# Edits to a minibinder against a clostridial thioesterase domain

The target was a thioesterase domain-containing protein from an unclassified Clostridium, possibly one domain of a larger chain. Its site comprised an exposed strand and the neighbouring helices and loops. The binder was an 80-residue miniprotein. All structures and outcomes here were computational predictions, and none was tested experimentally.

Target sequence: MEFERGINYYELDGMNVVHHSNYIRYMEEARIYLLDKMGLPYKKIEDNGIMIPVLEVNYKYKYPAKFGDIIVVKVDISEFDGIKLGMKYEIRNKETGKVLGIGETKHCFTNSNMRPISLKKVNKEFYDIFEKYAK

Starting binder: GEEPEFGVRIRLFSISPDALDDFRLFQEEVNKDGTRTYRFRGSNGATIEVTLTGANPDDEEIARAFLEEFLREIRRFFRR

Computed backbone of the complex, before any changes:
Amino acid sequence: MEFERGINYYELDGMNVVHHSNYIRYMEEARIYLLDKMGLPYKKIEDNGIMIPVLEVNYKYKYPAKFGDIIVVKVDISEFDGIKLGMKYEIRNKETGKVLGIGETKHCFTNSNMRPISLKKVNKEFYDIFEKYAK
Amino acid sequence: GEEPEFGVRIRLFSISPDALDDFRLFQEEVNKDGTRTYRFRGSNGATIEVTLTGANPDDEEIARAFLEEFLREIRRFFRR
């Protein structure tokens, strides 16, 4: 699944490159986009008493993005068993195709009190949708 | 191995649904592989580790910038 966005001026540091921490935000945006496309936006999941907190973020920088760039974030589910959820990300410059960085996030399914749950036991419909997109 | 220009790993260790507030640095470790880990403890007892690859002399400020961005993303999962 691919998500596109342009670089905004306020995302730059004093050296006219994207602030390092903003790449975490780009991965978040791509994850939101993926869930929307699956028919399981965060709001729908959370309205059903389920949360998917981020427990770990990894990112490796290869090249900086600059103002005027359009980035493409390729986001995919890399692990899913109904208890844990893993996602992988590749960020590239749209025009040049150059890989800017590679990321991974790890999550778990919880109830609204941050207690871990089995998605399969709590909501089989959502489990089946995640399982389909993890293939 | 590859020597990345810069890398980051952020991990949350939490046993409470209470608010993620008032994170303070309590430990800094240089790992065997040359990466550096900054450990922050919040008022609710949660720990967030920020590990930087390719660190430079001002990395605590960089680690705190990552901490704050990570907190901005995850606070909505906790109370308050």

In the starting model, the binder's first strand paired through backbone hydrogen bonds with the target's strand from L55 to Y61. The binder's helix lay across target H20 to R31 and the loop from M51 to V54. Each mutant was made from the best design so far and compared with it.

## The helix opposite target E28

The first mutant changed E to Q at position 73. Binder E73 had formed a salt bridge with target R31, but had also pressed against the like-charged target E28. Predicted binding was judged better, and the edit was carried forward. Q73 still packed against E28 and donated a hydrogen bond to the backbone of target I24, while binder E69 lost contact with target S21. Relief of repulsion and the new bond probably outweighed the lost salt bridge.

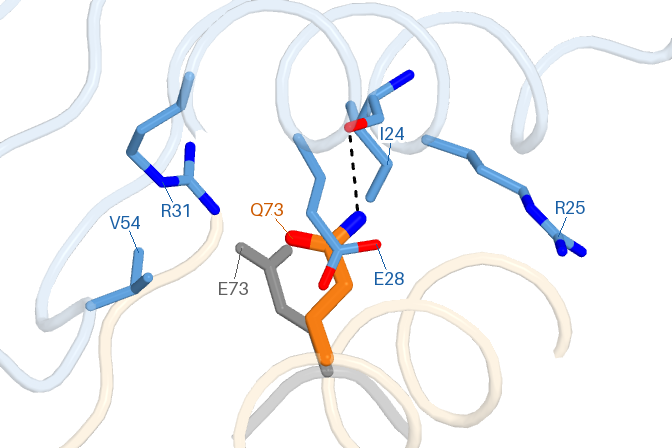
E to Q at position 73 near target I24, E28 and R31, with the old side chain gray, the new one orange and target residues blue. The close-ups each come from a single predicted structure, whose polar contacts are dashed; the text follows the consensus of the predictions, so the two can differ.

## The paired strand and its surroundings

The next mutant combined E to A at position 5, I to V at position 10 and I to M at position 74. Binder E5 had grazed target Y61, I10 had paired with the backbone of target V57, and I74 had rested on target V54. This mutant was predicted to bind worse. Those contacts all persisted and M74 also reached target P53, so the contacts neither explained the loss nor singled out an edit.

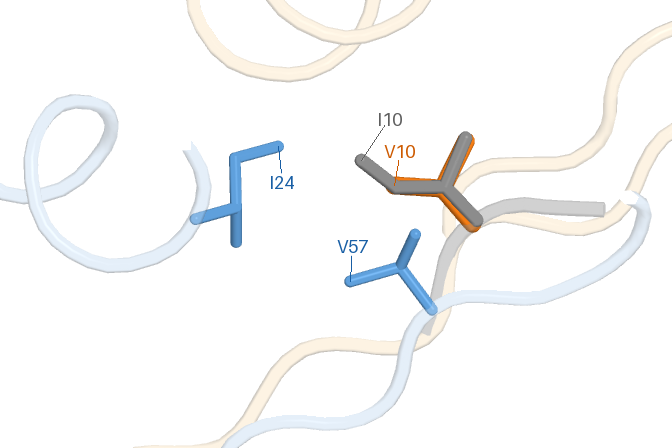
I to V at position 10, with target I24 and V57.

S to N at position 16 altered a binder loop residue that had only brushed target M114. The mutant was expected to engage the target less tightly. N16 had no persistent target contact, though so marginal a change offered little explanation.

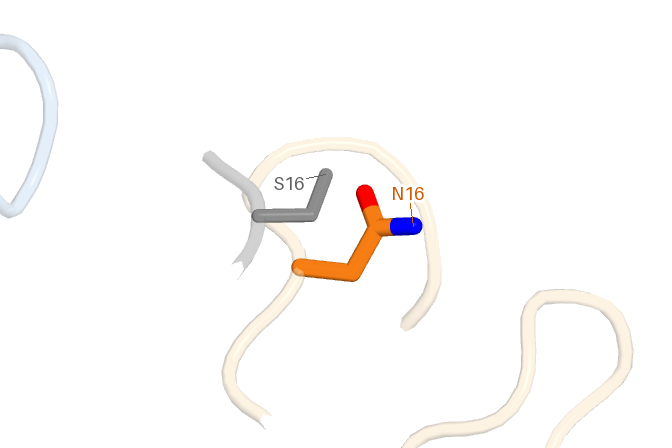
S to N at position 16, with no target residue near enough to be drawn.

F to M at position 6 replaced a binder residue that had packed against target H20 and Y61 and paired with the Y61 backbone. The complex was predicted to be about as stable as before, and the edit was not kept. M6 made the same contacts, suggesting that a flexible hydrophobic chain could stand in for the ring.

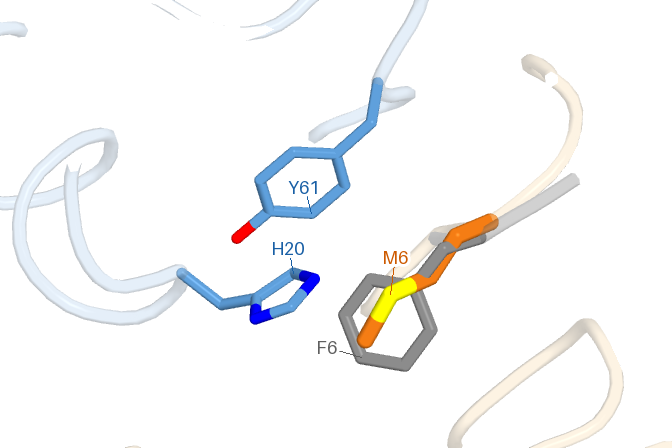
F to M at position 6, with target H20 and Y61.

E to F at position 5 revisited the binder residue that had lightly touched target Y61. The computed effect on binding was unfavorable. F5 paired with the Y61 backbone and packed against target Y61 and K62. Elsewhere, binder Q73 gained a hydrogen bond to target R31, and binder R76 switched its salt bridge from target E46 to E28. That switch may have been costly, but the added contacts left the result largely unexplained.

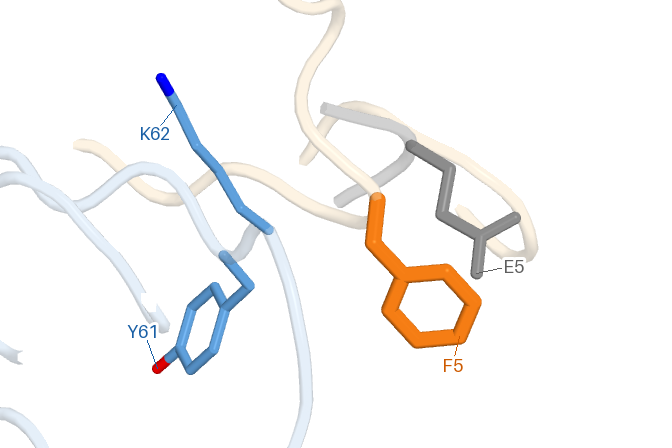
E to F at position 5, with target Y61 and K62.

R to V at position 11 replaced a binder arginine that had packed against target E56 and formed a salt bridge with it. In the prediction, the edit appeared to compromise binding. V11 kept the packing without the bridge, and binder R9 stopped packing against E56, although binder Q73 bonded to target R31. The acidic E56 probably benefited from a positively charged partner.

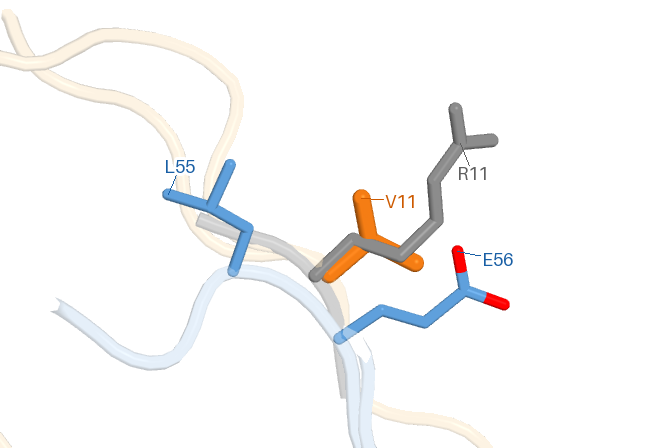
R to V at position 11, with target L55 and E56.

Another mutant combined R to E at position 9, S to T at position 16 and R to E at position 76. Binder R9 had lain against target E56 and N58, S16 had skimmed target M114, and R76 had packed against target Y42 and bridged to E46. Predicted binding was judged far worse, and the binder could not be placed reliably. Both charge reversals put acids near target acids, a plausible source of repulsion, but no edit was tested alone.

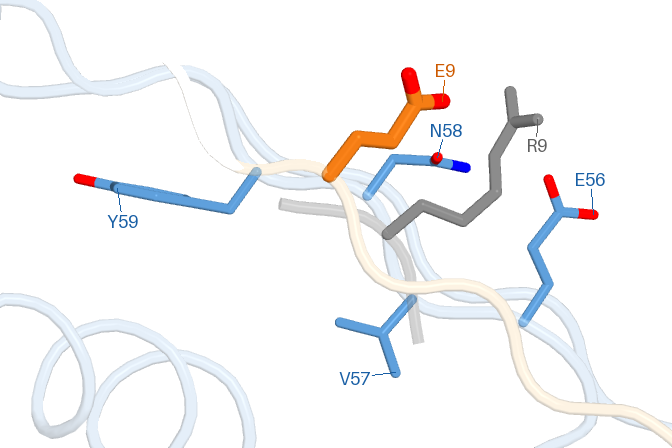
R to E at position 9, with target E56, V57, N58 and Y59.

## The hydrophobic patch around target P53

F to E at position 77 replaced a binder ring that had nestled against target Y42, M51, I52 and P53. The mutant was predicted to bind worse. Of these partners E77 kept only P53, while adding a salt bridge to target R31 and a hydrogen bond to the target V54 backbone. Binder F78 reached P53, binder F6 left target H20, and binder R76 again traded target E46 for E28. The polar bonds apparently could not replace the hydrophobic packing.

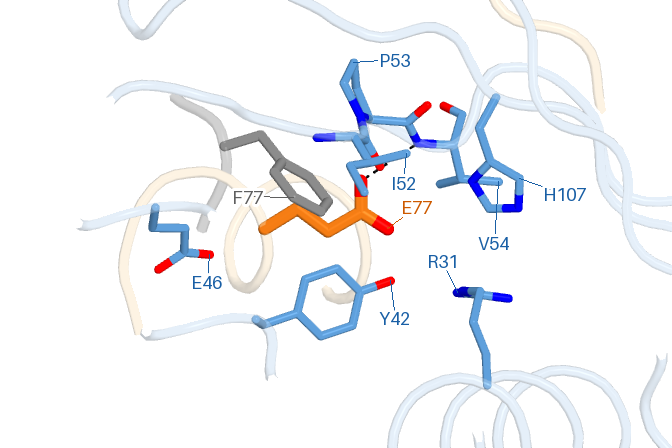
F to E at position 77, with target R31, Y42, I52, P53 and V54.

F to I at position 77 put a smaller, branched hydrophobe in place of the same ring. This binder was expected to engage the target less tightly. I77 touched target M51 and P53 but missed Y42 and I52, and binder R76 made the same exchange of partners. The patch therefore seemed to need the ring's size and shape as well as its hydrophobicity.

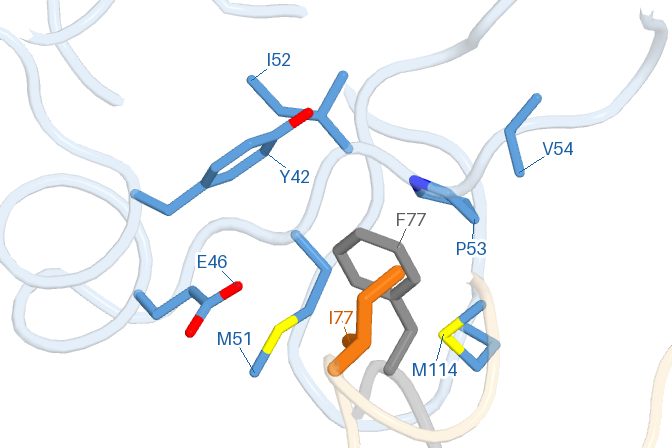
F to I at position 77, with target Y42, M51, I52 and P53.

## The middle of the paired strand

One mutant combined G to L at position 7, V to K at position 8 and R to P at position 9. Binder G7 had lightly touched target Y59 and K60, V8 had packed and backbone-paired with Y59, and R9 had rested on target E56 and N58. The complex was predicted to be far less stable, and no dependable binding arrangement emerged. Proline lacks a backbone amide hydrogen and may have distorted the strand, though the added bulk at 7 or charge at 8 could also have contributed.

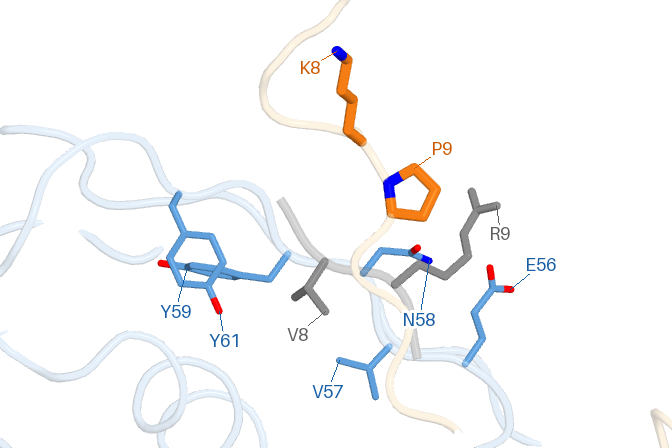
R to P at position 9 and V to K at position 8, with target E56, V57, N58, Y59 and Y61.

## The helix face and outlying positions

E to H at position 69 changed a binder residue that had packed against target I24 and R25, close to the like-charged target E28. The computed effect on binding was strongly unfavorable. H69 instead touched target S21 and hydrogen-bonded to R25, and binder Q73 bonded to target R31. Losing the I24 packing and a negative charge beside R25 may have mattered more than easing repulsion from E28.

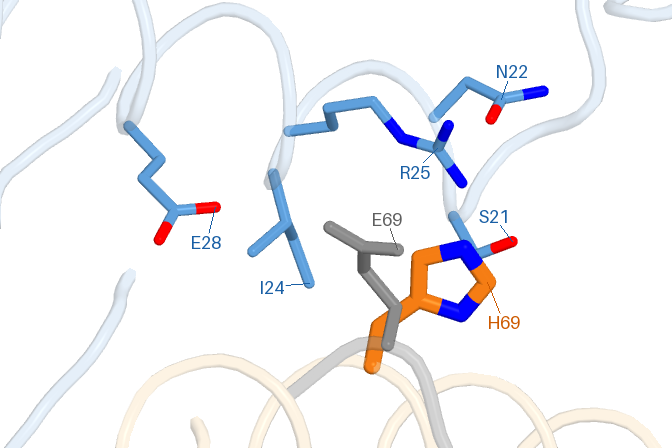
E to H at position 69, with target S21, I24, R25 and E28.

F to G at position 70 removed a binder ring that had covered target V54 and V57. The edit appeared to compromise predicted binding severely, and the binder's position became uncertain. Glycine probably left a hydrophobic cavity and may also have loosened the helix.

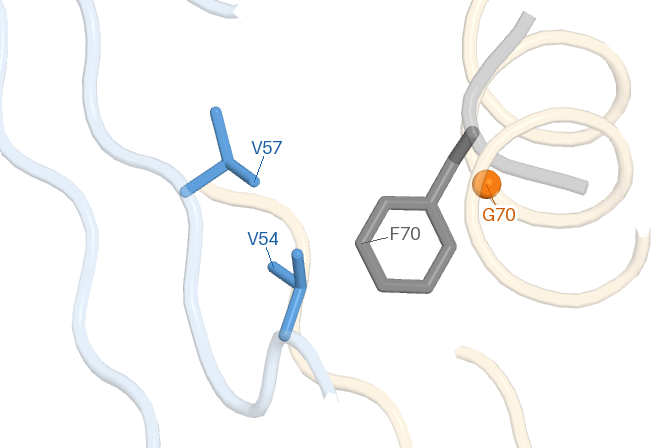
F to G at position 70, with target V54 and V57.

A to G at position 65 removed a binder methyl group that had grazed target H19 and S21. Predicted binding was judged better, and the edit was kept. G65 only brushed S21. The helix may have gained room to settle, but the contacts did not establish a reason.

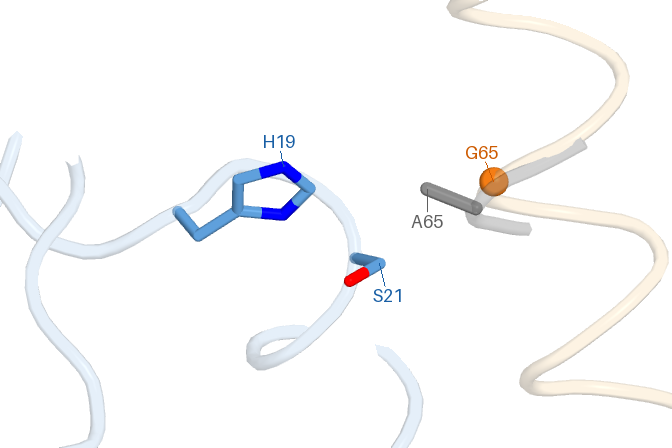
A to G at position 65, with target H19 and S21.

The following mutant combined F to M at position 6, I to V at position 74 and R to Q at position 80. Binder F6 had contacted target H20 and Y61, I74 had rested on target V54, and R80 had lacked a lasting partner. It was predicted to bind better, and all three edits were carried forward. Their contacts were unchanged, although binder I15 stopped packing against target M114. The gain was unexplained and could not be assigned to one edit; M6 alone had been neutral in an earlier background.

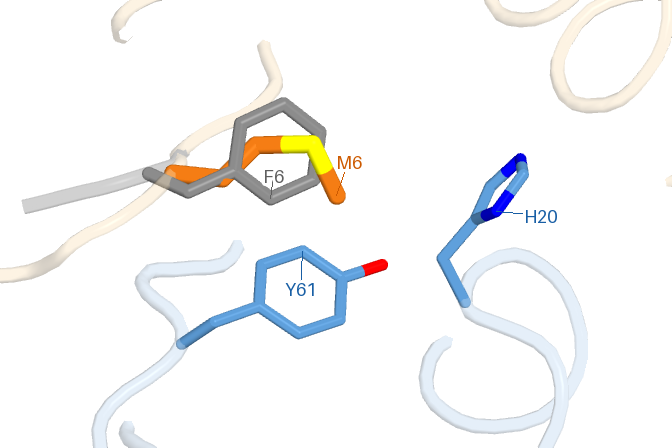
F to M at position 6, with target H20 and Y61.

I to L at position 62 altered a binder residue that had packed against target H20. The mutant was expected to engage the target about as tightly, and was not kept. L62 preserved the contact, suggesting that either isomer fitted.

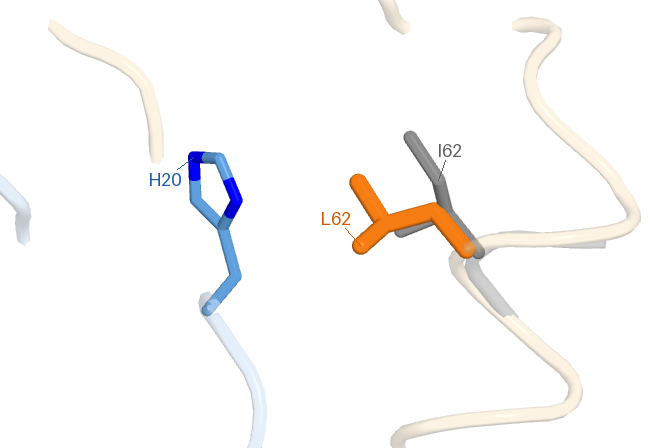
I to L at position 62, with target H20.

D to R at position 58 reversed the charge of a binder loop residue with no persistent target contact. The complex was predicted to be about as stable, and the edit was not kept. R58 also stayed clear of the target, which probably accounted for the tolerance.

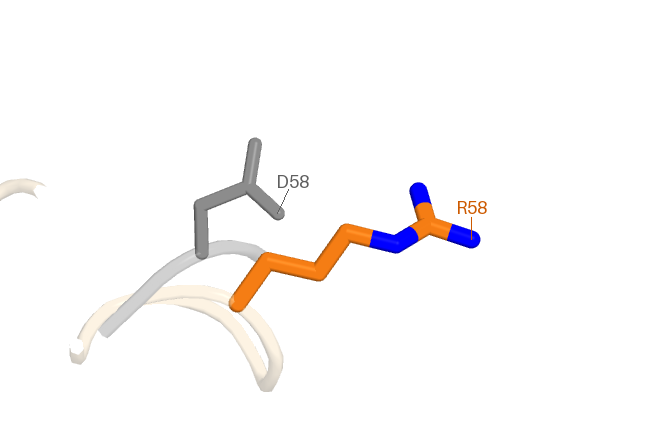
D to R at position 58, with no target residue near enough to be drawn.

A further mutant combined I to L at position 15, F to W at position 40 and F to A at position 77. Binder I15 and F40 had lacked stable target contacts, whereas F77 had covered target Y42, M51, I52 and P53. The computed effect on binding was unfavorable. L15 reached target P53 and L55, W40 stayed off the target, and A77 retained only P53. Binder F70, Q73 and Q80 gained contacts with target L55, R31 and M51 respectively, while binder R79 lost its bond to target N113. Loss of the ring at 77 was a likely cause given the earlier mutants there, but was not isolated.

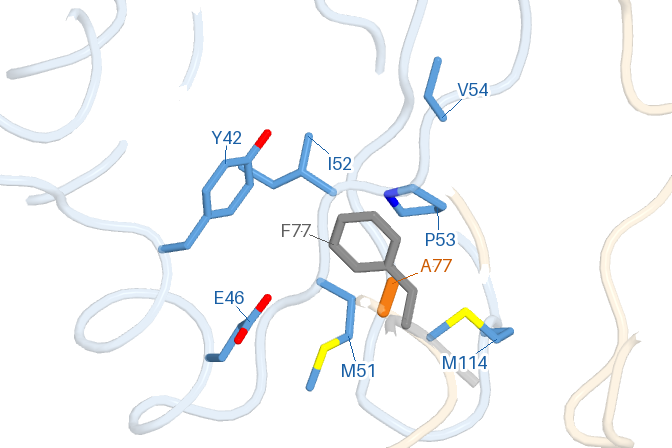
F to A at position 77, with target Y42, M51, I52 and P53.

## The complete interface

The best design overall carried F to M at position 6, A to G at position 65, E to Q at position 73, I to V at position 74 and R to Q at position 80. It was predicted to bind far better than the starting binder, with a confidently modelled interface.

Final binder: GEEPEMGVRIRLFSISPDALDDFRLFQEEVNKDGTRTYRFRGSNGATIEVTLTGANPDDEEIARGFLEEFLRQVRRFFRQ

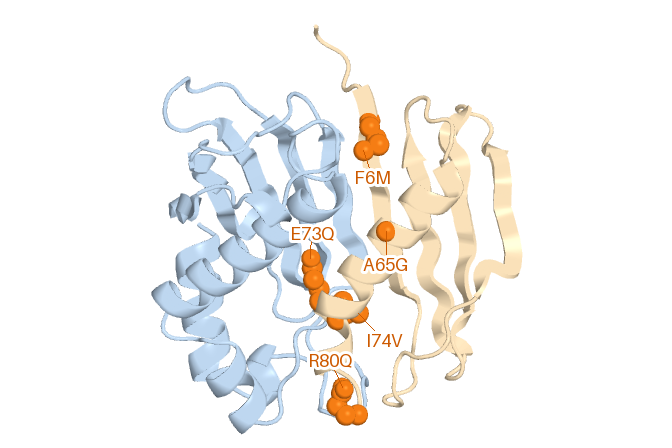
The final complex, with the target pale blue, the binder pale orange and side chains that differ from the start as orange spheres.

The predictions favored a binder strand whose positions 6, 8, 10 and 12 paired with target Y61, Y59, V57 and L55. Either F or M suited position 6, and arginines at 9 and 11 complemented target E56.

On the binder's helix, they favored phenylalanine at 70 over target V54 and V57, and at 77 against target Y42 and M51 to P53. Binder F66, packed against target H20, S21, I24 and Y61, was never varied. The preferred polar arrangement was neutral Q73 beside target E28, E69 beside target R25 and R76 paired with target E46. Glycine was preferred to alanine at 65.

The predictions argued against shrinking the rings at 70 or 77, or replacing E69 with histidine, R11 with valine, E5 with phenylalanine or S16 with asparagine. Combined edits also cautioned against proline in the paired strand and acids facing target E56 or E46. New contacts alone were a poor guide to predicted binding, especially when they displaced existing hydrophobic packing or salt bridges.